The starting design is a 112-residue nanobody set against a bacterial DUF559 domain-containing protein. Structures here are computed rather than measured, and the effect of each substitution is inferred from those predictions.

Target sequence: MSRLASQFERLWALHRGPALTKEVTFYPGRRFRFDYAHQAINGFKAAIELDGGVFVGGRHSRGMGQVRDAEKGRLAAYSGWNVIHFTSKCLTLENIKQAVEWFWKKIKERA

Starting nanobody sequence: EVQLVESGGGLVQAGGSLRLSCVASGITLKNVLLAWYRQPPGNERDWVATIVLSHKEYADSVKGRFTVSRDNAKNTLYLQMNSLEPEDTATYYCWDNKFNIWGQGTLVTVSS

Predicted complex (target, then binder):
Amino acid sequence: MSRLASQFERLWALHRGPALTKEVTFYPGRRFRFDYAHQAINGFKAAIELDGGVFVGGRHSRGMGQVRDAEKGRLAAYSGWNVIHFTSKCLTLENIKQAVEWFWKKIKERA
Amino acid sequence: EVQLVESGGGLVQAGGSLRLSCVASGITLKNVLLAWYRQPPGNERDWVATIVLSHKEYADSVKGRFTVSRDNAKNTLYLQMNSLEPEDTATYYCWDNKFNIWGQGTLVTVSS
């Protein structure tokens, strides 16, 4: 588990975030995966992507990686996934608190 | 509650055609990602086709022979299966991405 993933999981637990499933495939027939995801009974779907390679080792993602990221994003949107991204710079106590609050609000809504 | 009910399965000769239906209640299918899967006897459930908005995708094994479609007015998902082969024999399931609900399945048997 990466340092970013360990930090995210600690902050998420600290704020009592809802349970998340790791490494979730989300589009039939494709192998794209979210780092973390939650699918609520009311139909709310949200995912968390940790973008740890953006500042180091990310140069190989510019061409083919950017094409795949764009496609992944479109398919996530088409399938109704709300995707929240965290980099190491934005993985903060306050940003996690806001995300947890938003998740719980959406999970508790009537369908 | 959300329910999906498949129908249209049966026994058909190789080379024949069938049209499967999946009627939904408790959910409006218009903007939902929907899929067909199939489970051949003694095997794992395999993905067959997906539809979301106007976008459609197919497993390689059925591309060109099967067509997925949706009738929003009838809240129904369809799978048109042409040029059927014995290896298409399976229980076919519809699935909705929004609530992760499966139908009960409809059996398709293709005889040689």
């Amino acid at each position: 588990m990466s340092r970013l993933a360990s930090q995210f999981e600690r902050l998420w637990a600290l704020h009592r975030g809802p349970a998340l499933t790791k490494e979730v495939t989300f589009y039939p027939g494709r192998r794209f995966r979210f780092d973390y995801a939650h699918q609520a009974i009311n139909g709310f779907k949200a995912a968390i992507e940790l973008d740890g390679g953006v500042f180091v080792g990310g140069r190989h993602s510019r061409g083919m990686g950017q094409v795949r990221d764009a496609e992944k994003g479109r398919l996530a949107a088409y399938s109704g996934w709300n995707v929240i991204h965290f980099t190491s710079k934005c993985l903060t106590l306050e940003n996690i608190k806001q995300a947890v609050e938003w998740f719980w609000k959406k999970i508790k809504e009537r369908a | 509650e959300v329910q999906l009910v498949e129908s249209g399965g049966g026994l058909v000769q190789a080379g024949g055609s069938l049209r499967l239906s999946c009627v939904a209640s408790g959910i409006t299918l218009k903007n939902v990602l929907l899929a067909w899967y199939r489970q051949p006897p003694g095997n794992e459930r395999d993905w067959v086709a997906t539809i979301v908005l106007s976008h459609k995708e197919y497993a390689d094994s059925v591309k060109g022979r099967f067509t997925v479609s949706r009738d929003n007015a009838k809240n129904t998902l369809y799978l048109q299966m042409n040029s059927l082969e014995p290896e298409d024999t399976a229980t076919y399931y519809c699935w909705d991405n929004k609530f992760n609900i499966w139908g009960q399945g409809t059996l398709v048997t293709v005889s040689s």

Numbering runs sequentially along each chain, without an antibody scheme. The nanobody gathers around the target loop spanning Tyr27 to Arg30. Its Leu33, Trp47, Thr50, Val52 and Trp95 pack against that loop, with Leu33 and Val52 also reaching the target's helical Ser79 and Tyr78, and its Glu57 pairs with target Arg30. In CDR3, residues 97 to 99 meet a second patch, from target Gln39 to Lys45. Each candidate is compared with the parent sequence, the best design up to that point.

## Candidate 1: K98Q

The binder's Lys98, in CDR3, makes a backbone hydrogen bond to target Gln39 and rests against Gly43. Where K98Q is made, predicted affinity is preserved. Glutamine keeps the backbone bond and loses the Gly43 contact, suggesting that the main chain matters more here than the positive charge. The parent sequence stays as it is.

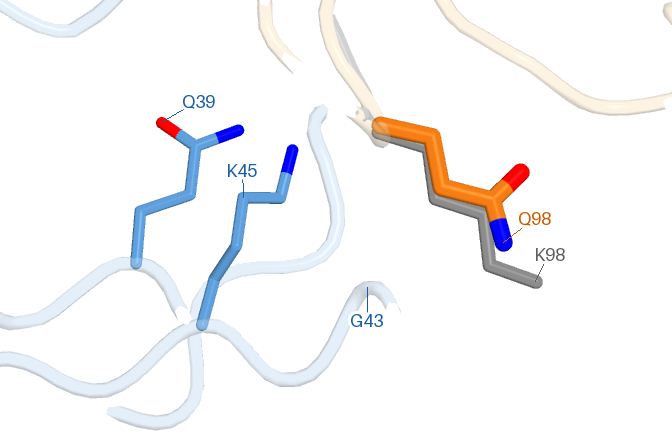
K98Q near target Gln39, Gly43 and Lys45, with the old side chain gray, the new one orange and target residues blue. Here and below, any dashes link polar atoms that lie close in one sampled model; the text counts only contacts that most of the models share.

## Candidate 2: A35F

Ala35, in the binder's CDR1, only grazes target Pro28. Introduce A35F and the model gives a steep decline in binding. No reliable bound arrangement emerges, so there are no new contacts to read. A phenyl ring probably needs more room than exists beside Pro28, and alanine is kept.

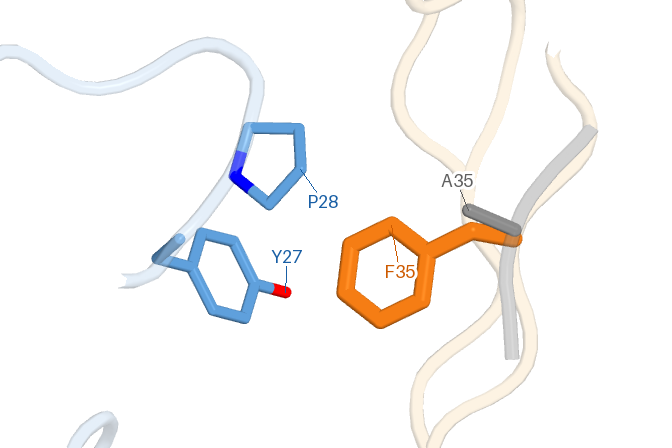
A35F with target Tyr27 and Pro28.

## Candidate 3: L33P

The binder's Leu33, also in CDR1, lies against target Tyr27, Pro28 and Ser79. The predicted consequence of L33P is weakened binding, and the model cannot place the nanobody with confidence. Proline has less nonpolar reach than leucine and constrains the backbone, either of which could disturb the fit. Leucine stays.

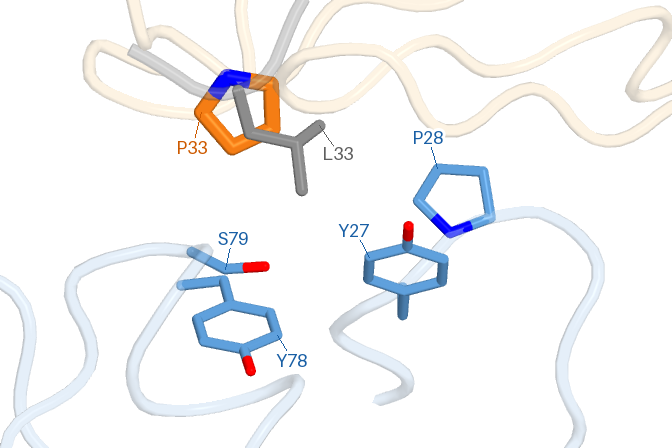
L33P among target Tyr27, Pro28, Tyr78 and Ser79.

## Candidate 4: L53F

Leu53, in the binder's CDR2, brushes target Tyr78. In the event of L53F, predicted affinity stays about where it is. The phenylalanine finds no consistent partner, and neighboring Val52 loses contact with target Tyr27. The larger ring seems to offer nothing at this edge of the interface and is not adopted.

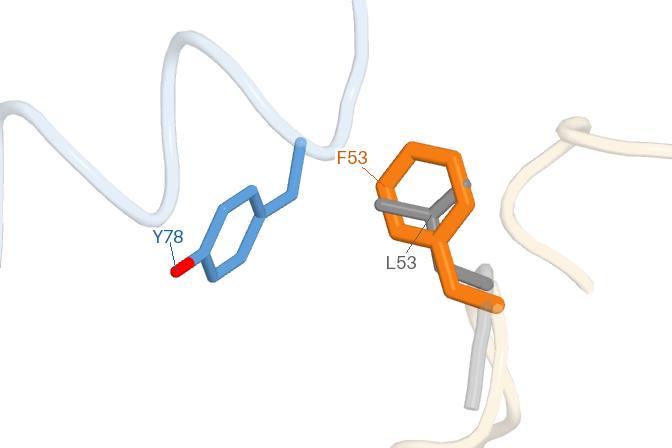
L53F beside target Tyr78.

## Candidate 5: H55Y

The binder's His55, in CDR2, makes only glancing contact with target Tyr27. The H55Y mutant is expected to bind much as the parent sequence does. Tyrosine forms a hydrogen bond to target Arg30, while binder Val52 comes away from Tyr27. The gain and loss may cancel, or an exposed hydrogen bond may simply be worth little against water. Histidine remains.

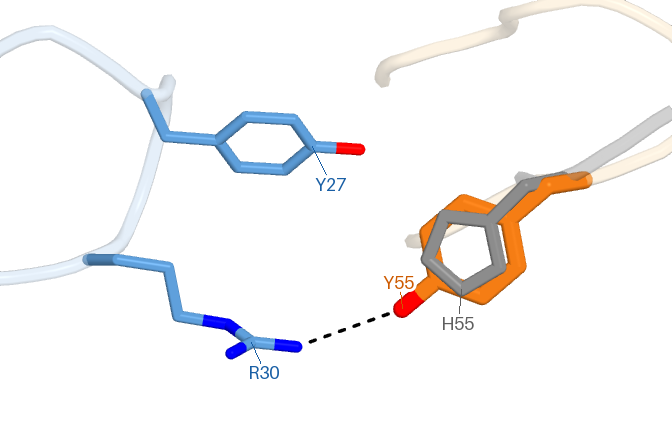
H55Y with target Tyr27 and Arg30.

## Candidate 6: E57Y

Glu57, in the binder's CDR2, forms a salt bridge with target Arg30. Where E57Y is made, computed affinity slips, and the docking becomes uncertain. Tyrosine is neutral and bulky, so the likely cost is the loss of a charged partner for the arginine. The substitution is dropped.

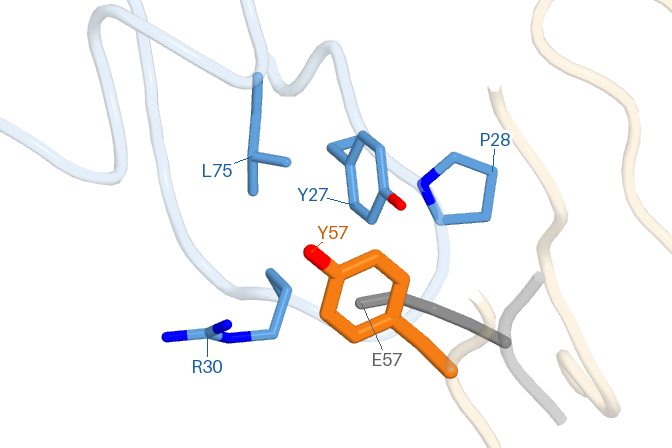
E57Y near target Tyr27, Pro28, Arg30 and Leu75.

## Candidate 7: A35I

This candidate puts isoleucine in place of the binder's Ala35, at the fringe of target Pro28. Introduce A35I and what you get is a predicted decline in binding, without a dependable model of the complex. The drop is smaller than with phenylalanine, consistent with a tight space that penalizes added bulk. Alanine is retained.

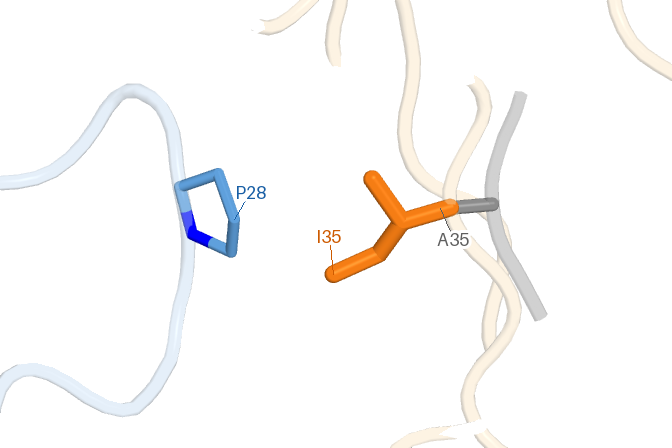
A35I beside target Pro28.

## Candidate 8: T50W

The binder's Thr50, in CDR2, sits against target Tyr27. The modelled consequence of T50W is greatly weakened binding. The nanobody no longer settles into a clear position, plausibly because a large indole cannot fit where a small polar side chain meets the loop. The parent sequence is unchanged.

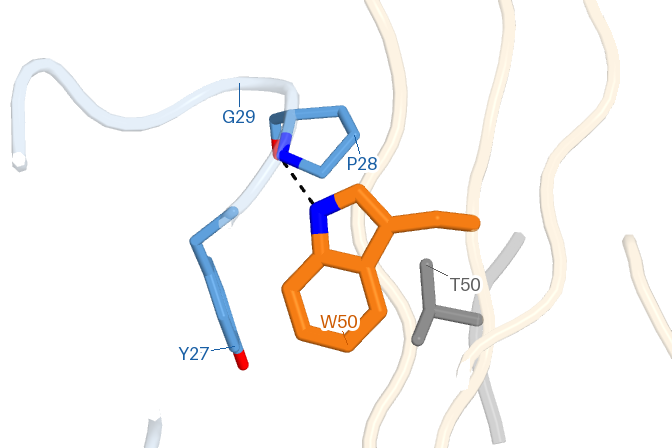
T50W with target Tyr27, Pro28 and Gly29.

## Candidate 9: F99Y

Phe99, in the binder's CDR3, covers target Ile41, Asn42 and Gly43. In the event of F99Y, affinity is predicted to stay put. Tyrosine covers the same residues, although binder Val52 loses its contact with Tyr27. The shared ring appears to do the work, with the hydroxyl adding no clear benefit. Phenylalanine stays.

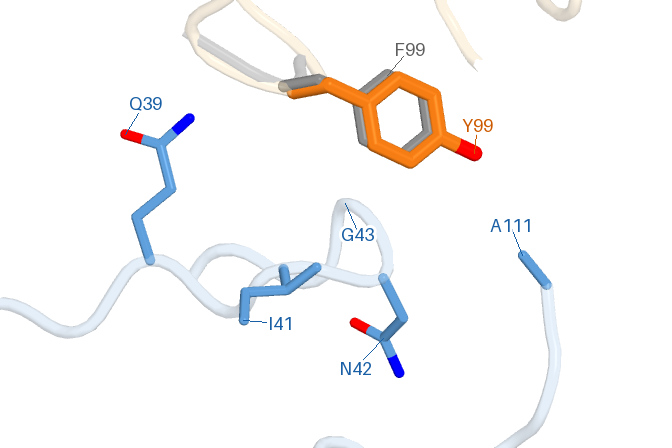
F99Y near target Gln39, Ile41, Asn42 and Gly43.

## Candidate 10: E57D

Here the binder's Glu57, the salt-bridge partner of target Arg30, is shortened by one methylene. The E57D mutant is predicted to bind more tightly than the parent sequence. Aspartate keeps the bridge and also packs against and hydrogen-bonds to target Tyr27. Elsewhere, binder Thr50 gains a hydrogen bond to the Pro28 backbone and His55 reaches target Leu75, while Val52 leaves Tyr27.

The shorter acid may let CDR2 seat more snugly while keeping the charge that tyrosine lacked. E57D is carried forward into the parent sequence.

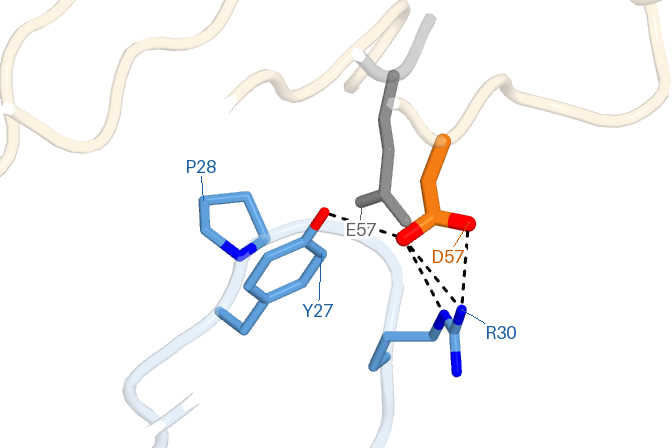
E57D with target Tyr27, Pro28 and Arg30.

## Candidate 11: L33K

The binder's Leu33 still lies against target Tyr27, Pro28 and Ser79. Where L33K is made, predicted affinity falls sharply, and no convincing complex forms in the model. Lysine would bring a charge into a largely nonpolar contact, probably shedding water without finding a compensating partner. Leucine is kept.

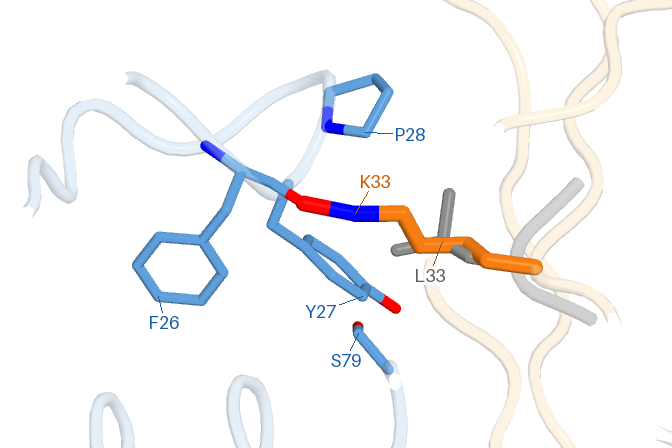
L33K among target Phe26, Tyr27, Pro28 and Ser79.

## Candidate 12: L33D

Aspartate now replaces the same leucine, facing target Tyr27, Pro28 and Ser79. Introduce L33D and the prediction is a large decline in binding, again with no trustworthy placement. With both charges and proline faring poorly, the site appears to need leucine's nonpolar bulk and shape. The parent sequence holds.

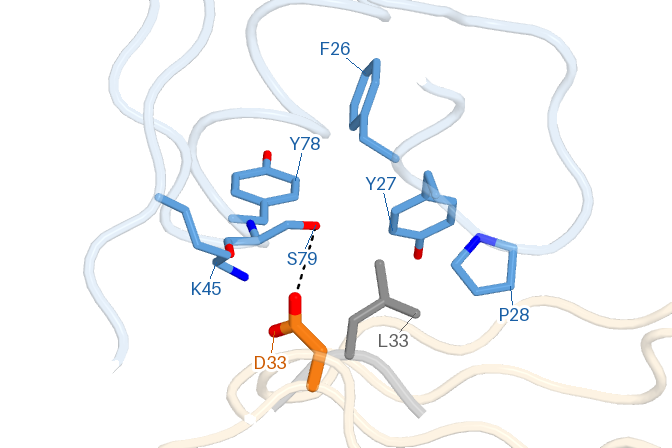
L33D near target Tyr27, Pro28, Lys45 and Ser79.

## Candidate 13: L53F

In the current parent sequence, which carries Asp57, the binder's Leu53 rests fully against target Tyr78. The computed consequence of L53F is weakened binding. Phenylalanine also contacts Tyr78, but Asp57 stops packing against target Tyr27. A substitution that was neutral earlier may be harder to accommodate now that this position meets the helix, so results need not transfer between backgrounds. Leucine remains.

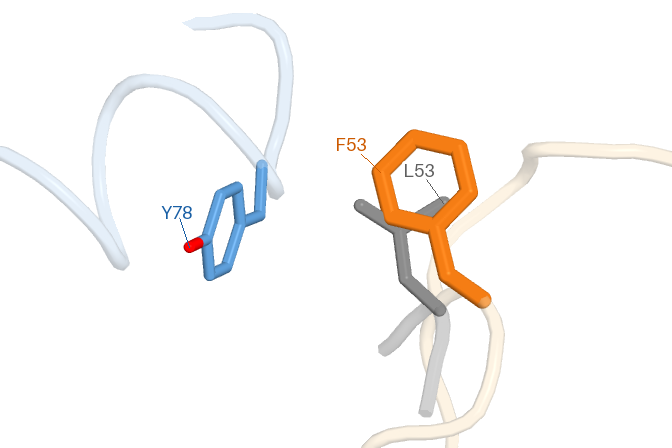
L53F against target Tyr78 in the Asp57 background.

## Candidate 14: T50I

The binder's Thr50 now both touches target Tyr27 and hydrogen-bonds to the backbone of Pro28. In the event of T50I, predicted affinity decreases steeply, and the binding geometry is left unresolved. Isoleucine is branched like threonine but is larger and has no hydroxyl. Together with the tryptophan result, this suggests a need for small size, a hydrogen-bond donor, or both. Threonine stays.

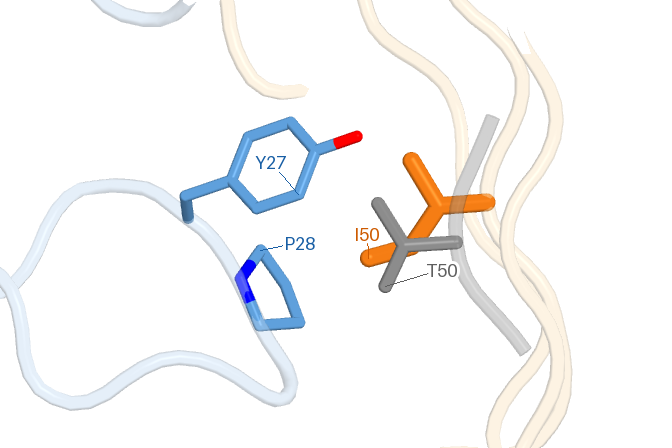
T50I with target Tyr27 and Pro28.

## Candidate 15: N97G

In this parent sequence, the binder's Asn97 in CDR3 hydrogen-bonds to target Lys45 but lacks the backbone bonds it had at the start. The N97G mutant is expected to bind more tightly than the parent. Glycine makes backbone hydrogen bonds to target Gln39 and Lys45. Binder Val52 regains Tyr27, while Asp57 stops packing on that ring.

Removing the side chain probably gives the main chain the room or flexibility to approach the target's strands. N97G joins E57D in the parent sequence.

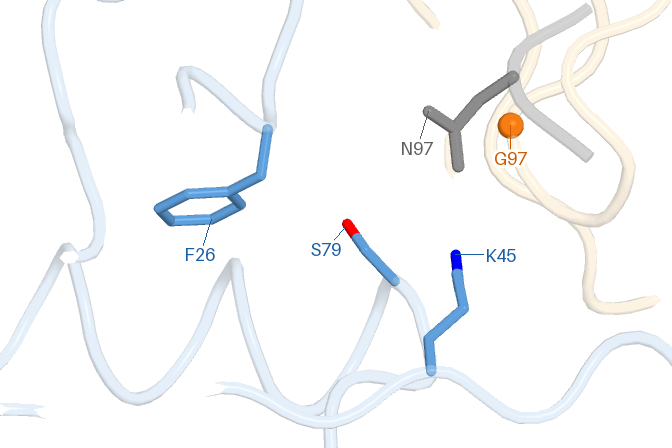
N97G near target Phe26, Lys45 and Ser79.

## Candidate 16: D57Y

The binder's Asp57 holds a salt bridge to target Arg30 and a hydrogen bond to Tyr27. Where D57Y is made, modelled affinity drops a long way. Tyrosine lies against target Gly29 and Arg30 but makes neither polar interaction. As with E57Y, packing seems a poor replacement for a negative charge, and aspartate is retained.

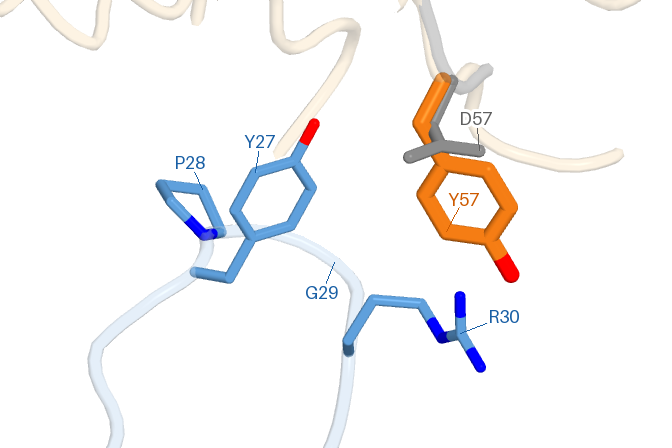
D57Y near target Tyr27, Pro28, Gly29 and Arg30.

## Candidate 17: G97Q

The binder's Gly97 bonds through its backbone to target Gln39 and Lys45. Introduce G97Q and what you get is a predicted decline in binding. Glutamine hydrogen-bonds to Lys45 and to the backbone of target Phe26, and binder Val52 and Asp57 pick up contacts with Ser79 and Tyr27, respectively. However, glycine's backbone bonds disappear, and binder Phe99 lifts off Asn42 and Gly43. The side chain appears to push CDR3 out of register, so glycine is kept.

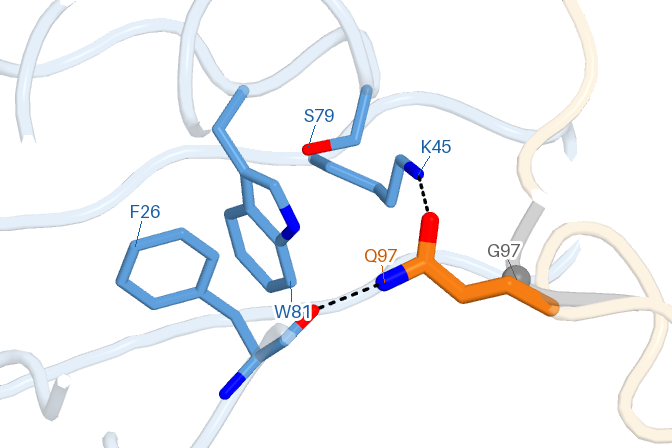
G97Q with target Phe26, Lys45, Ser79 and Trp81.

## Candidate 18: H55M

The binder's His55 now rests on Leu75 in the target helix. The predicted consequence of H55M is strengthened binding. Methionine keeps that contact and also reaches target Tyr27. Its flexible, nonpolar chain probably fits between the two better than a rigid ring does, which agrees with tyrosine's lack of benefit on the earlier background. H55M enters the parent sequence.

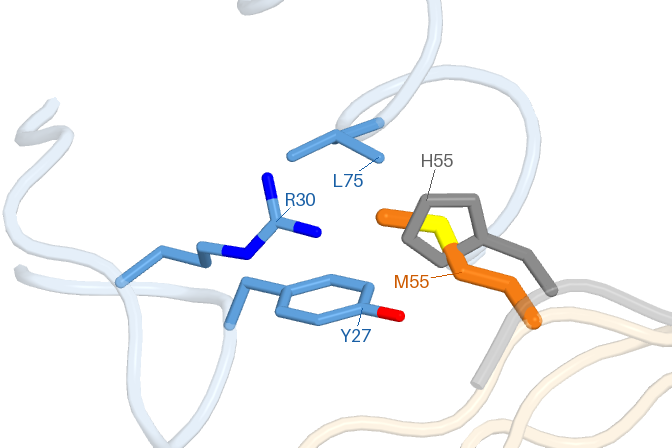
H55M with target Tyr27, Arg30 and Leu75.

## Candidate 19: G97R

Arginine replaces the binder's Gly97, whose backbone bonds to target Gln39 and Lys45. In the event of G97R, affinity is predicted to decrease sharply. Arginine retains the backbone bond to Gln39, adds another hydrogen bond to it, and packs against target Lys45 and Trp81, while binder Asp57 hydrogen-bonds to Tyr27. Yet the backbone bond to Lys45 is gone, and binder Met55 leaves Tyr27.

Bulk probably interferes, as with glutamine, and a positive charge beside Lys45 may add to the cost. Glycine stays.

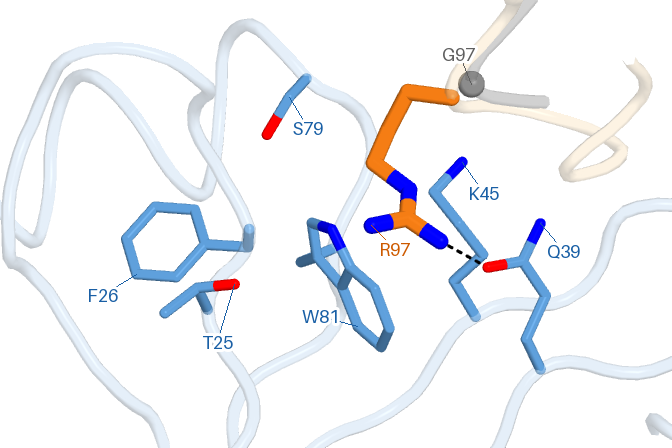
G97R near target Phe26, Gln39, Lys45 and Trp81.

## What the target wants from a binder

The best design carries H55M+E57D+N97G. It is predicted to bind far better than the starting nanobody, although its modelled interface is only moderately confident.

Final nanobody sequence: EVQLVESGGGLVQAGGSLRLSCVASGITLKNVLLAWYRQPPGNERDWVATIVLSMKDYADSVKGRFTVSRDNAKNTLYLQMNSLEPEDTATYYCWDGKFNIWGQGTLVTVSS

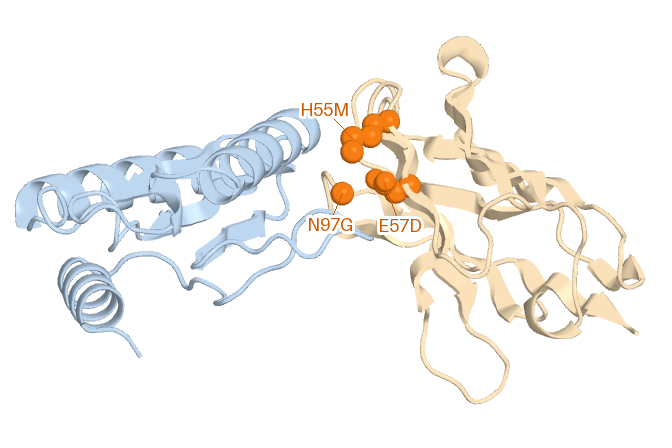
The final complex, with the target pale blue, the binder pale orange and side chains that differ from the start as orange spheres.

The predictions favor a close, mostly nonpolar fit around target Tyr27 and Pro28. On the binder, that means leucine at 33, a small residue such as alanine at 35, and threonine at 50, whose hydroxyl can reach the Pro28 backbone. Trp47, Val52 and Trp95 complete this surface, though their importance is untested. Toward the target helix, the models prefer leucine at 53 against Tyr78 and methionine at 55 spanning Tyr27 and Leu75.

Target Arg30 is best met by an acid at binder position 57, with aspartate ahead of glutamate. At the second patch, the predictions favor glycine at 97, leaving the backbone of residues 97 and 98 free to bond with the target's strands. Lysine or glutamine serves at 98, and either phenylalanine or tyrosine at 99.

The changes to avoid, by these predictions, are charge or proline at 33, larger side chains at 35 and 50, an aromatic ring in place of the acid at 57, and long side chains at 97, even when they make new contacts of their own.